Target, the bacterial regulatory protein RecX: MSKAKLKKYLQTLSKEQVIEVMLELYDARKEAKDYLEFYLTPDSNAELEKCKKAIRQEFFSTRGFSEKPSFAKCRKVISDFQKLKTEPTYVADLMLFYIEQGCEYTVTFGDMWEQYYITLENNFDKAMKFIFMHGLLAQYYERIEKLLDNASNCGWGFYDMLSEIYHQYR

Starting design, an 80-residue minibinder: DEERRRQERREQRKAQIRLLRRLYARARGNPEARAVIRENFELIRRNARAAVAGGSDEALRRYSRSINALRAQVEAILAQ

The site on RecX includes a loop, G155 to G157, and the helical stretch that follows it through Y159, D160, M161 and E164 to Q168. Nearby lie the acidic residues D111, E114 and E121. The binder meets this surface with its first two helices. Below, every residue numbered above 100 belongs to the target, and all others belong to the binder.

All structures and changes in binding described here are predictions, not measurements. Each step edits the working design, the best so far, and is compared with it.

## Step 1: A48V

Problem: A48, on the binder's second helix, makes no lasting contact with the target. What does the larger side chain of A48V do?

Solution: Predicted binding is greatly improved, and A48V enters the working design. V48 only grazes target E164, but binder R10 now packs against E164, forms a salt bridge with it and hydrogen bonds to its backbone. The added bulk may help seat the binder, with much of the benefit arising elsewhere.

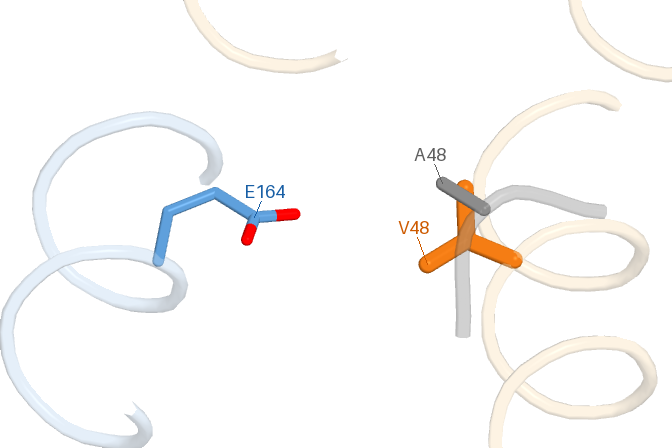
A48V beside target E164, with the old side chain gray, the new one orange and the target's residues blue. Only one of the repeated predictions is pictured each time, with dashes for its possible hydrogen bonds; the discussion ignores those that don't recur across predictions.

## Step 2: R45Y

Problem: R45, on the second helix, lies against target Y159 and D160 and forms a salt bridge with D160. How does R45Y fare?

Solution: Predicted binding is sharply reduced, and the edit is dropped. The variant has no reliable placement on the target. A rigid, neutral ring probably cannot replace a flexible, positive side chain beside D160.

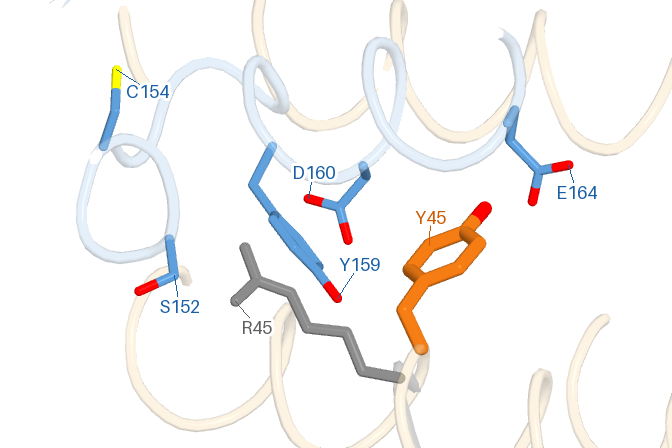
R45Y overlaid on the earlier pose, with target S152, Y159 and D160.

## Step 3: R10Y

Problem: R10, on the first helix, touches target E164, H167 and Q168, and holds E164 by a salt bridge and a backbone hydrogen bond. What follows from R10Y?

Solution: The edit reduces predicted binding, so R10 stays. Y10 still rests on E164 and Q168 but makes neither polar link. Binder K14 also loses its packing on E164 and its hydrogen bond to Q168. Packing alone seems a poor substitute for charge here.

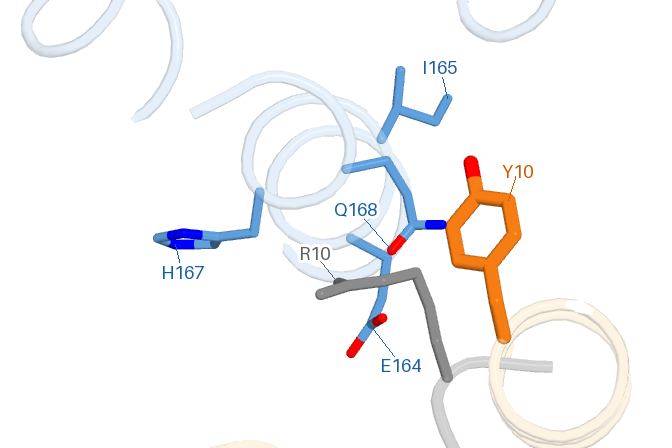
R10Y with target E164, H167 and Q168.

## Step 4: Y24H

Problem: Y24, on the first helix, packs against G155 and W156 of the target loop. What happens with the smaller ring of Y24H?

Solution: Predicted binding is improved, and Y24H joins A48V in the working design. H24 keeps the packing and adds hydrogen bonds to D111 and W156, including the backbone of W156. Its ring nitrogens probably suit these polar partners better than tyrosine's distant hydroxyl.

The rest of the interface adjusts. Binder L20 meets G157, F41 meets N153, and R45 hydrogen bonds to S152, while R10 and K14 give up hydrogen bonds and R13 stops packing on E164.

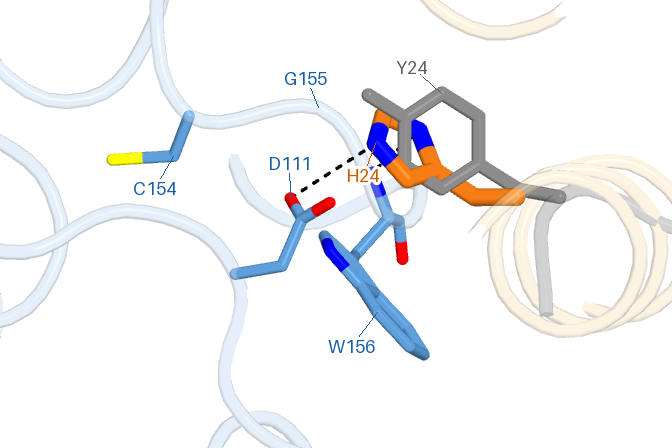
Y24H with target D111, G155 and W156.

## Step 5: V52A

Problem: V52, on the second helix, sits against target E164 and H167. What is the effect of trimming it with V52A?

Solution: The result is a large reduction in predicted binding, and V52 is retained. A52 still touches H167 but no longer reaches E164, and binder R49 loses its packing on Y159. Alanine appears too small to support this end of the interface.

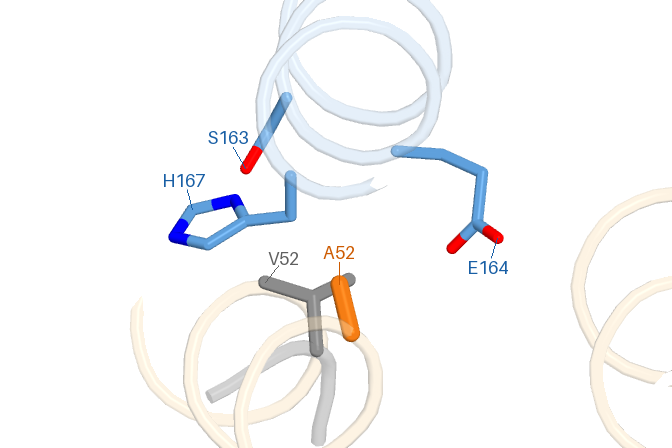
V52A with target S163, E164 and H167.

## Step 6: V52L

Problem: V52L lengthens the same side chain, which packs on target E164 and H167. How does it compare?

Solution: Predicted binding is essentially unchanged, and the working design keeps V52. L52 preserves the packing and extends it to S163, and its backbone hydrogen bonds to H167. The position seems to need at least valine's bulk, with no clear reward for leucine's extra contacts.

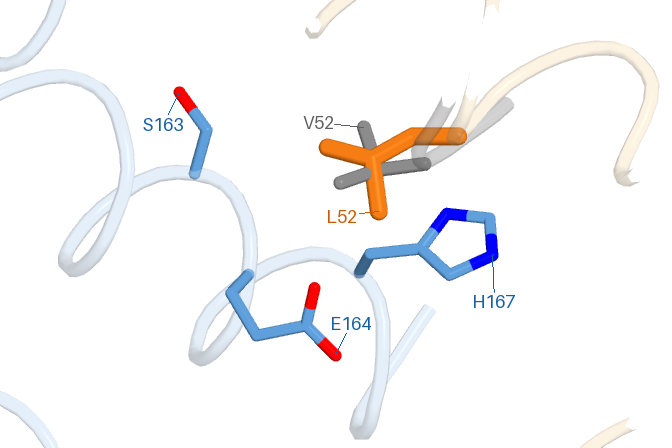
V52L with target S163, E164 and H167.

## Step 7: F41L

Problem: F41, on the second helix, lays its ring against target N153 and G155. F41L is still hydrophobic but no longer aromatic. What results?

Solution: Predicted binding is much reduced, so the edit is set aside. L41 has no lasting contact with the target, and binder H24 loses its hydrogen bond to the W156 backbone. R45 shifts from the side chain of S152 to its backbone and regains a salt bridge with D160. The disturbance at H24 may contribute to the loss.

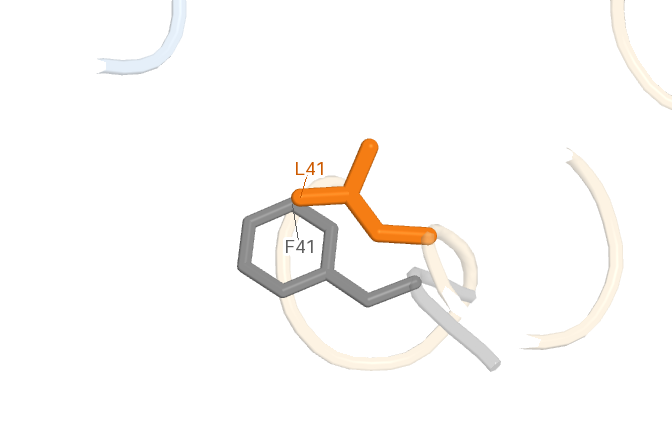
F41L, with the old binder overlaid on the new pose and no target residue near enough to draw.

## Step 8: R10L

Problem: R10 now has a salt bridge with target E164 and packs on Q168. What does R10L do?

Solution: It reduces predicted binding substantially and is not kept. L10 touches only Q168. Binder R13, K14 and R18 gain contacts, but L20 and F41 lose packing and H24 loses its bond to the W156 backbone. As with tyrosine, the missing charge beside E164 is a likely cause.

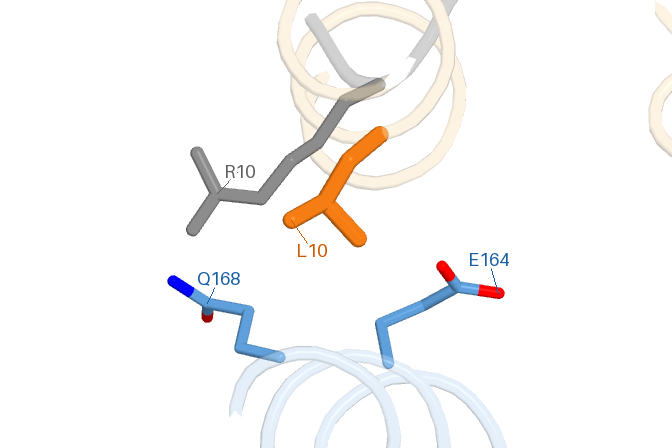
R10L with target E164 and Q168.

## Step 9: H24Q

Problem: H24 packs on target G155 and W156 and hydrogen bonds to D111 and W156. How does another polar side chain, in H24Q, perform?

Solution: Predicted binding is strongly reduced, and H24 remains. Q24 keeps the packing and the bond to the W156 backbone, but loses the other hydrogen bonds to D111 and W156. Tyrosine lacked these too, which suggests that histidine's compact, rigid ring places its polar atoms especially well.

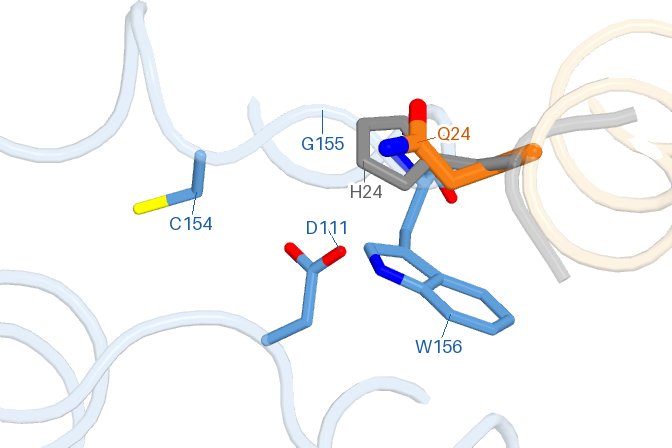
H24Q with target D111, G155 and W156.

## Step 10: R21Q

Problem: R21, on the first helix, packs on target E114, I118 and W156, forms a salt bridge with E121 and hydrogen bonds to the W156 backbone. What comes of R21Q?

Solution: A steep reduction in predicted binding rules this edit out. No dependable bound arrangement emerges. Glutamine is shorter and neutral, so it probably cannot span these partners, and it has no charge to pair with E121.

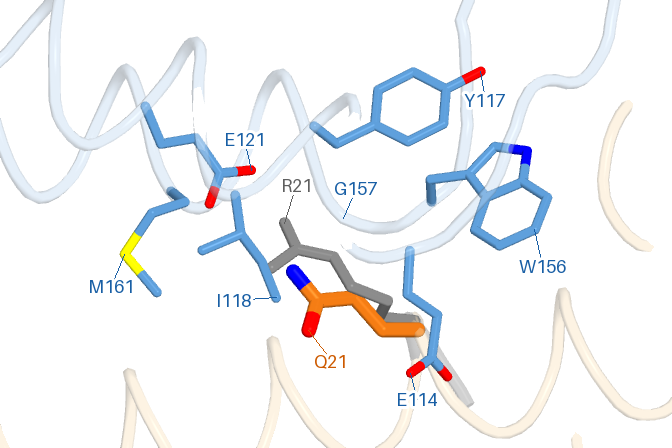
R21Q overlaid on the earlier pose, with target E114, I118, E121 and W156.

## Step 11: R21F

Problem: R21F puts an aromatic ring where arginine packs on target E114, I118 and W156 and bonds to E121 and the W156 backbone. What is the outcome?

Solution: Predicted binding is heavily reduced, and R21 stays. The variant's position on the target is uncertain. A ring might suit I118 and W156, but it offers nothing to E121 or the backbone carbonyl, which may be why it does poorly.

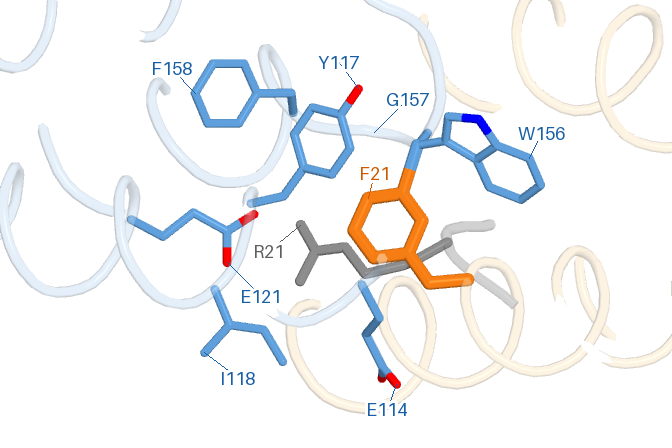
R21F with target E114, I118, E121 and W156.

## Step 12: F41S

Problem: F41S replaces the ring that touches target N153 and G155 with a small polar group. How does the design respond?

Solution: Predicted binding is about the same, and F41 is kept. S41 makes no persistent target contact. Binder R45 moves its hydrogen bond to the S152 backbone, and V52 reaches S163. The ring's packing thus appears dispensable, so its loss alone cannot explain F41L. Unlike leucine, serine leaves the bonds of H24 intact.

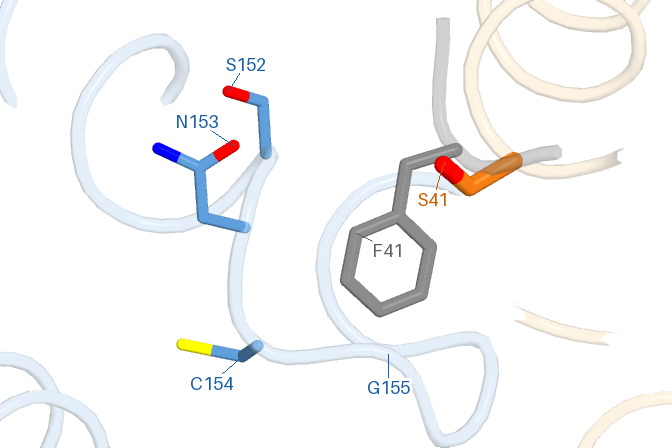
F41S with target S152, N153 and G155.

## Step 13: F41Y

Problem: F41Y adds a hydroxyl to the ring lying against target N153 and G155. What difference does it make?

Solution: The edit greatly reduces predicted binding and is discarded. The variant cannot be placed with confidence. Since serine is tolerated, a polar group as such is an unlikely cause, and the longer ring may instead crowd the target loop.

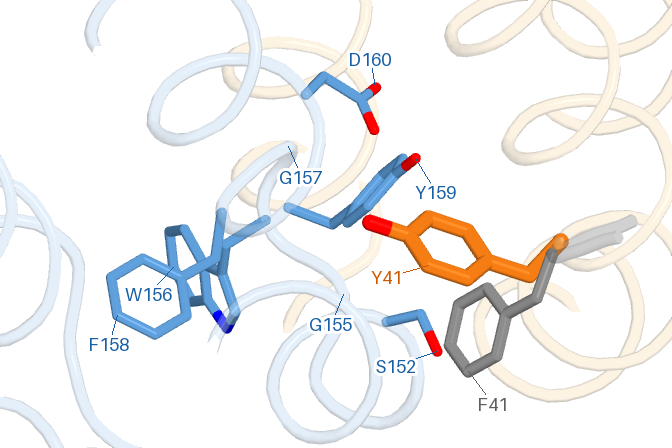
F41Y with target S152, G155, W156 and Y159.

## Step 14: V48G

Problem: In the current working design, V48 packs on target Y159 and D160. What happens when V48G removes the side chain?

Solution: Predicted binding is severely reduced, so V48 stays. No trustworthy pose is found. Glycine leaves nothing to pack and tends to destabilize helices. Together with the advantage of valine over alanine, this suggests that the position needs some nonpolar bulk.

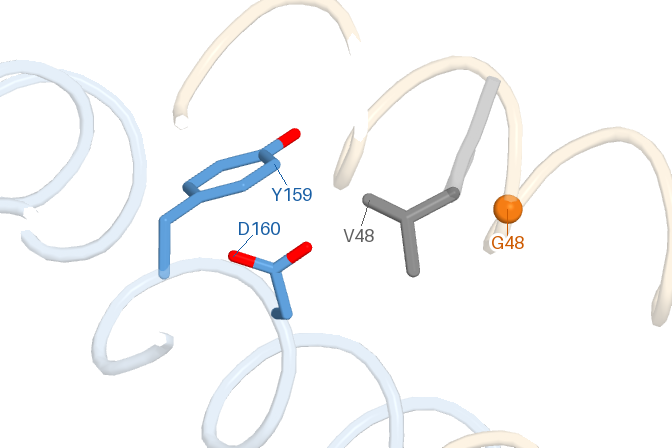
V48G overlaid on the earlier pose, with target Y159 and D160.

## Step 15: I17L

Problem: I17, on the first helix, rests on target G157, D160 and M161. I17L keeps its size and moves its branch point. What is the effect?

Solution: Predicted binding is reduced by a wide margin, and I17 is retained. The variant has no well-defined binding position. Both residues are hydrophobic, so shape is the likely issue: isoleucine may fit closely over G157 in a way that leucine cannot.

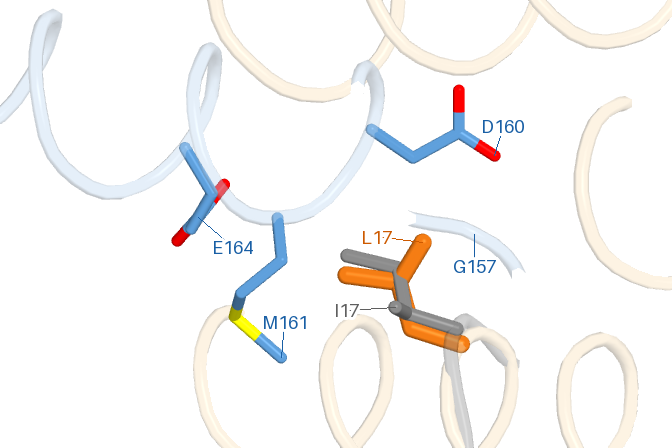
I17L with target G157, D160 and M161.

## Step 16: F41H

Problem: F41H offers a smaller, polar ring where phenylalanine packs on target N153 and G155. How does it fare?

Solution: Predicted binding is reduced, and the edit is not adopted. H41 hydrogen bonds to the S152 backbone but loses the packing. The contacts do not explain why histidine costs something while serine, with no lasting contact, does not.

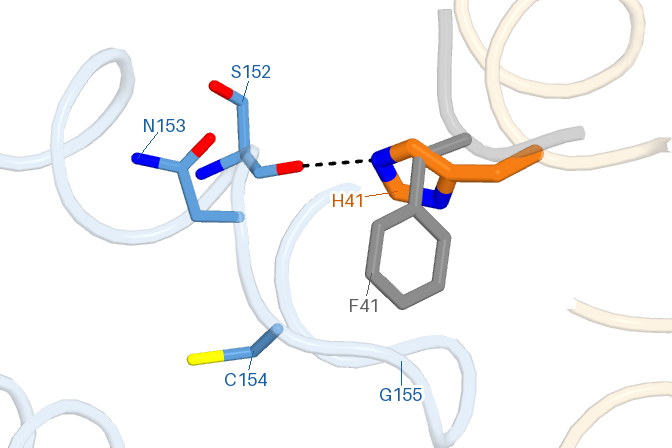
F41H with target S152, N153 and G155.

## Step 17: R21K

Problem: R21K keeps a positive charge where arginine bonds to target E121 and the W156 backbone and packs on E114, I118 and W156. What follows?

Solution: Predicted binding is sharply reduced, leaving R21 in place. K21 keeps the salt bridge and the backbone hydrogen bond but loses the packing, and binder R34 loses its salt bridge with D111. Judging from glutamine, phenylalanine and lysine together, this spot probably needs arginine's broad, flat tip and reach as well as its charge.

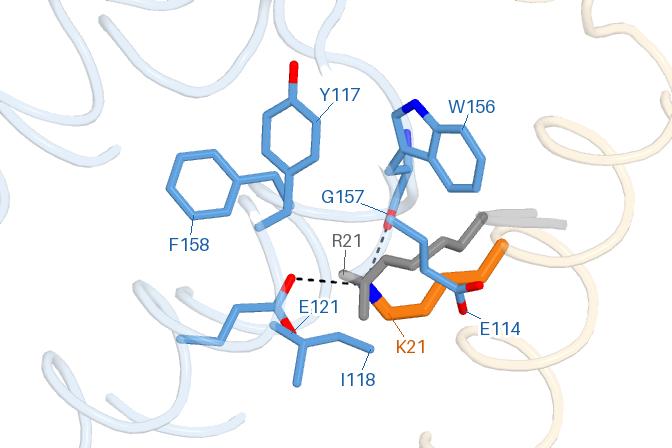
R21K with target E114, I118, E121 and W156.

## What the target wants

The best design carries A48V+Y24H. Its predicted binding is greatly improved over the start, and its interface is modelled with confidence.

Final design: DEERRRQERREQRKAQIRLLRRLHARARGNPEARAVIRENFELIRRNVRAAVAGGSDEALRRYSRSINALRAQVEAILAQ

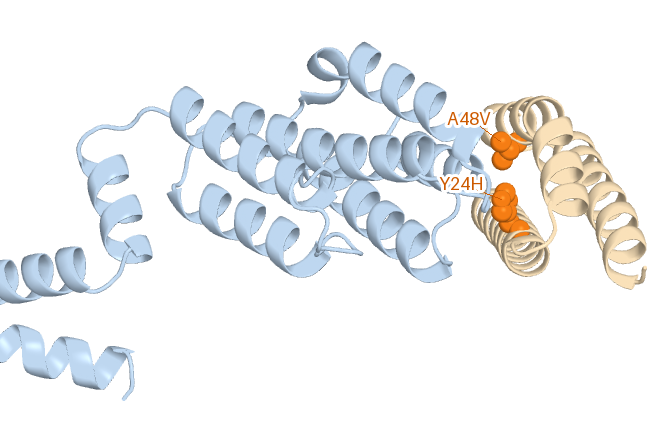
The final complex, with the target pale blue, the binder pale orange and the changed side chains as orange spheres.

Around the target's W156 loop, the predictions favor closely matched side chains on the binder's first helix. They are isoleucine at 17 against G157, D160 and M161, arginine at 21 to pack on W156 and pair with E121, and histidine at 24 to hydrogen bond with D111 and W156.

Along the target helix, they favor nonpolar bulk from the binder's second helix: valine at 48 against Y159 and D160, and valine or leucine at 52 against E164 and H167. Arginine is preferred at 10, for its salt bridge with E164, and at 45, beside S152 and Y159. Position 41 accepts phenylalanine or serine. Binder R13, R28, R34, R49 and Y63 also make polar contacts in the final model, but their importance is untested.

The predictions argue against removing the charge at 10, 21 or 45, shrinking 48 or 52, and placing leucine, tyrosine or histidine at 41. They also warn against assuming that similar residues are interchangeable, since I17L, R21K and F41Y each greatly reduce predicted binding.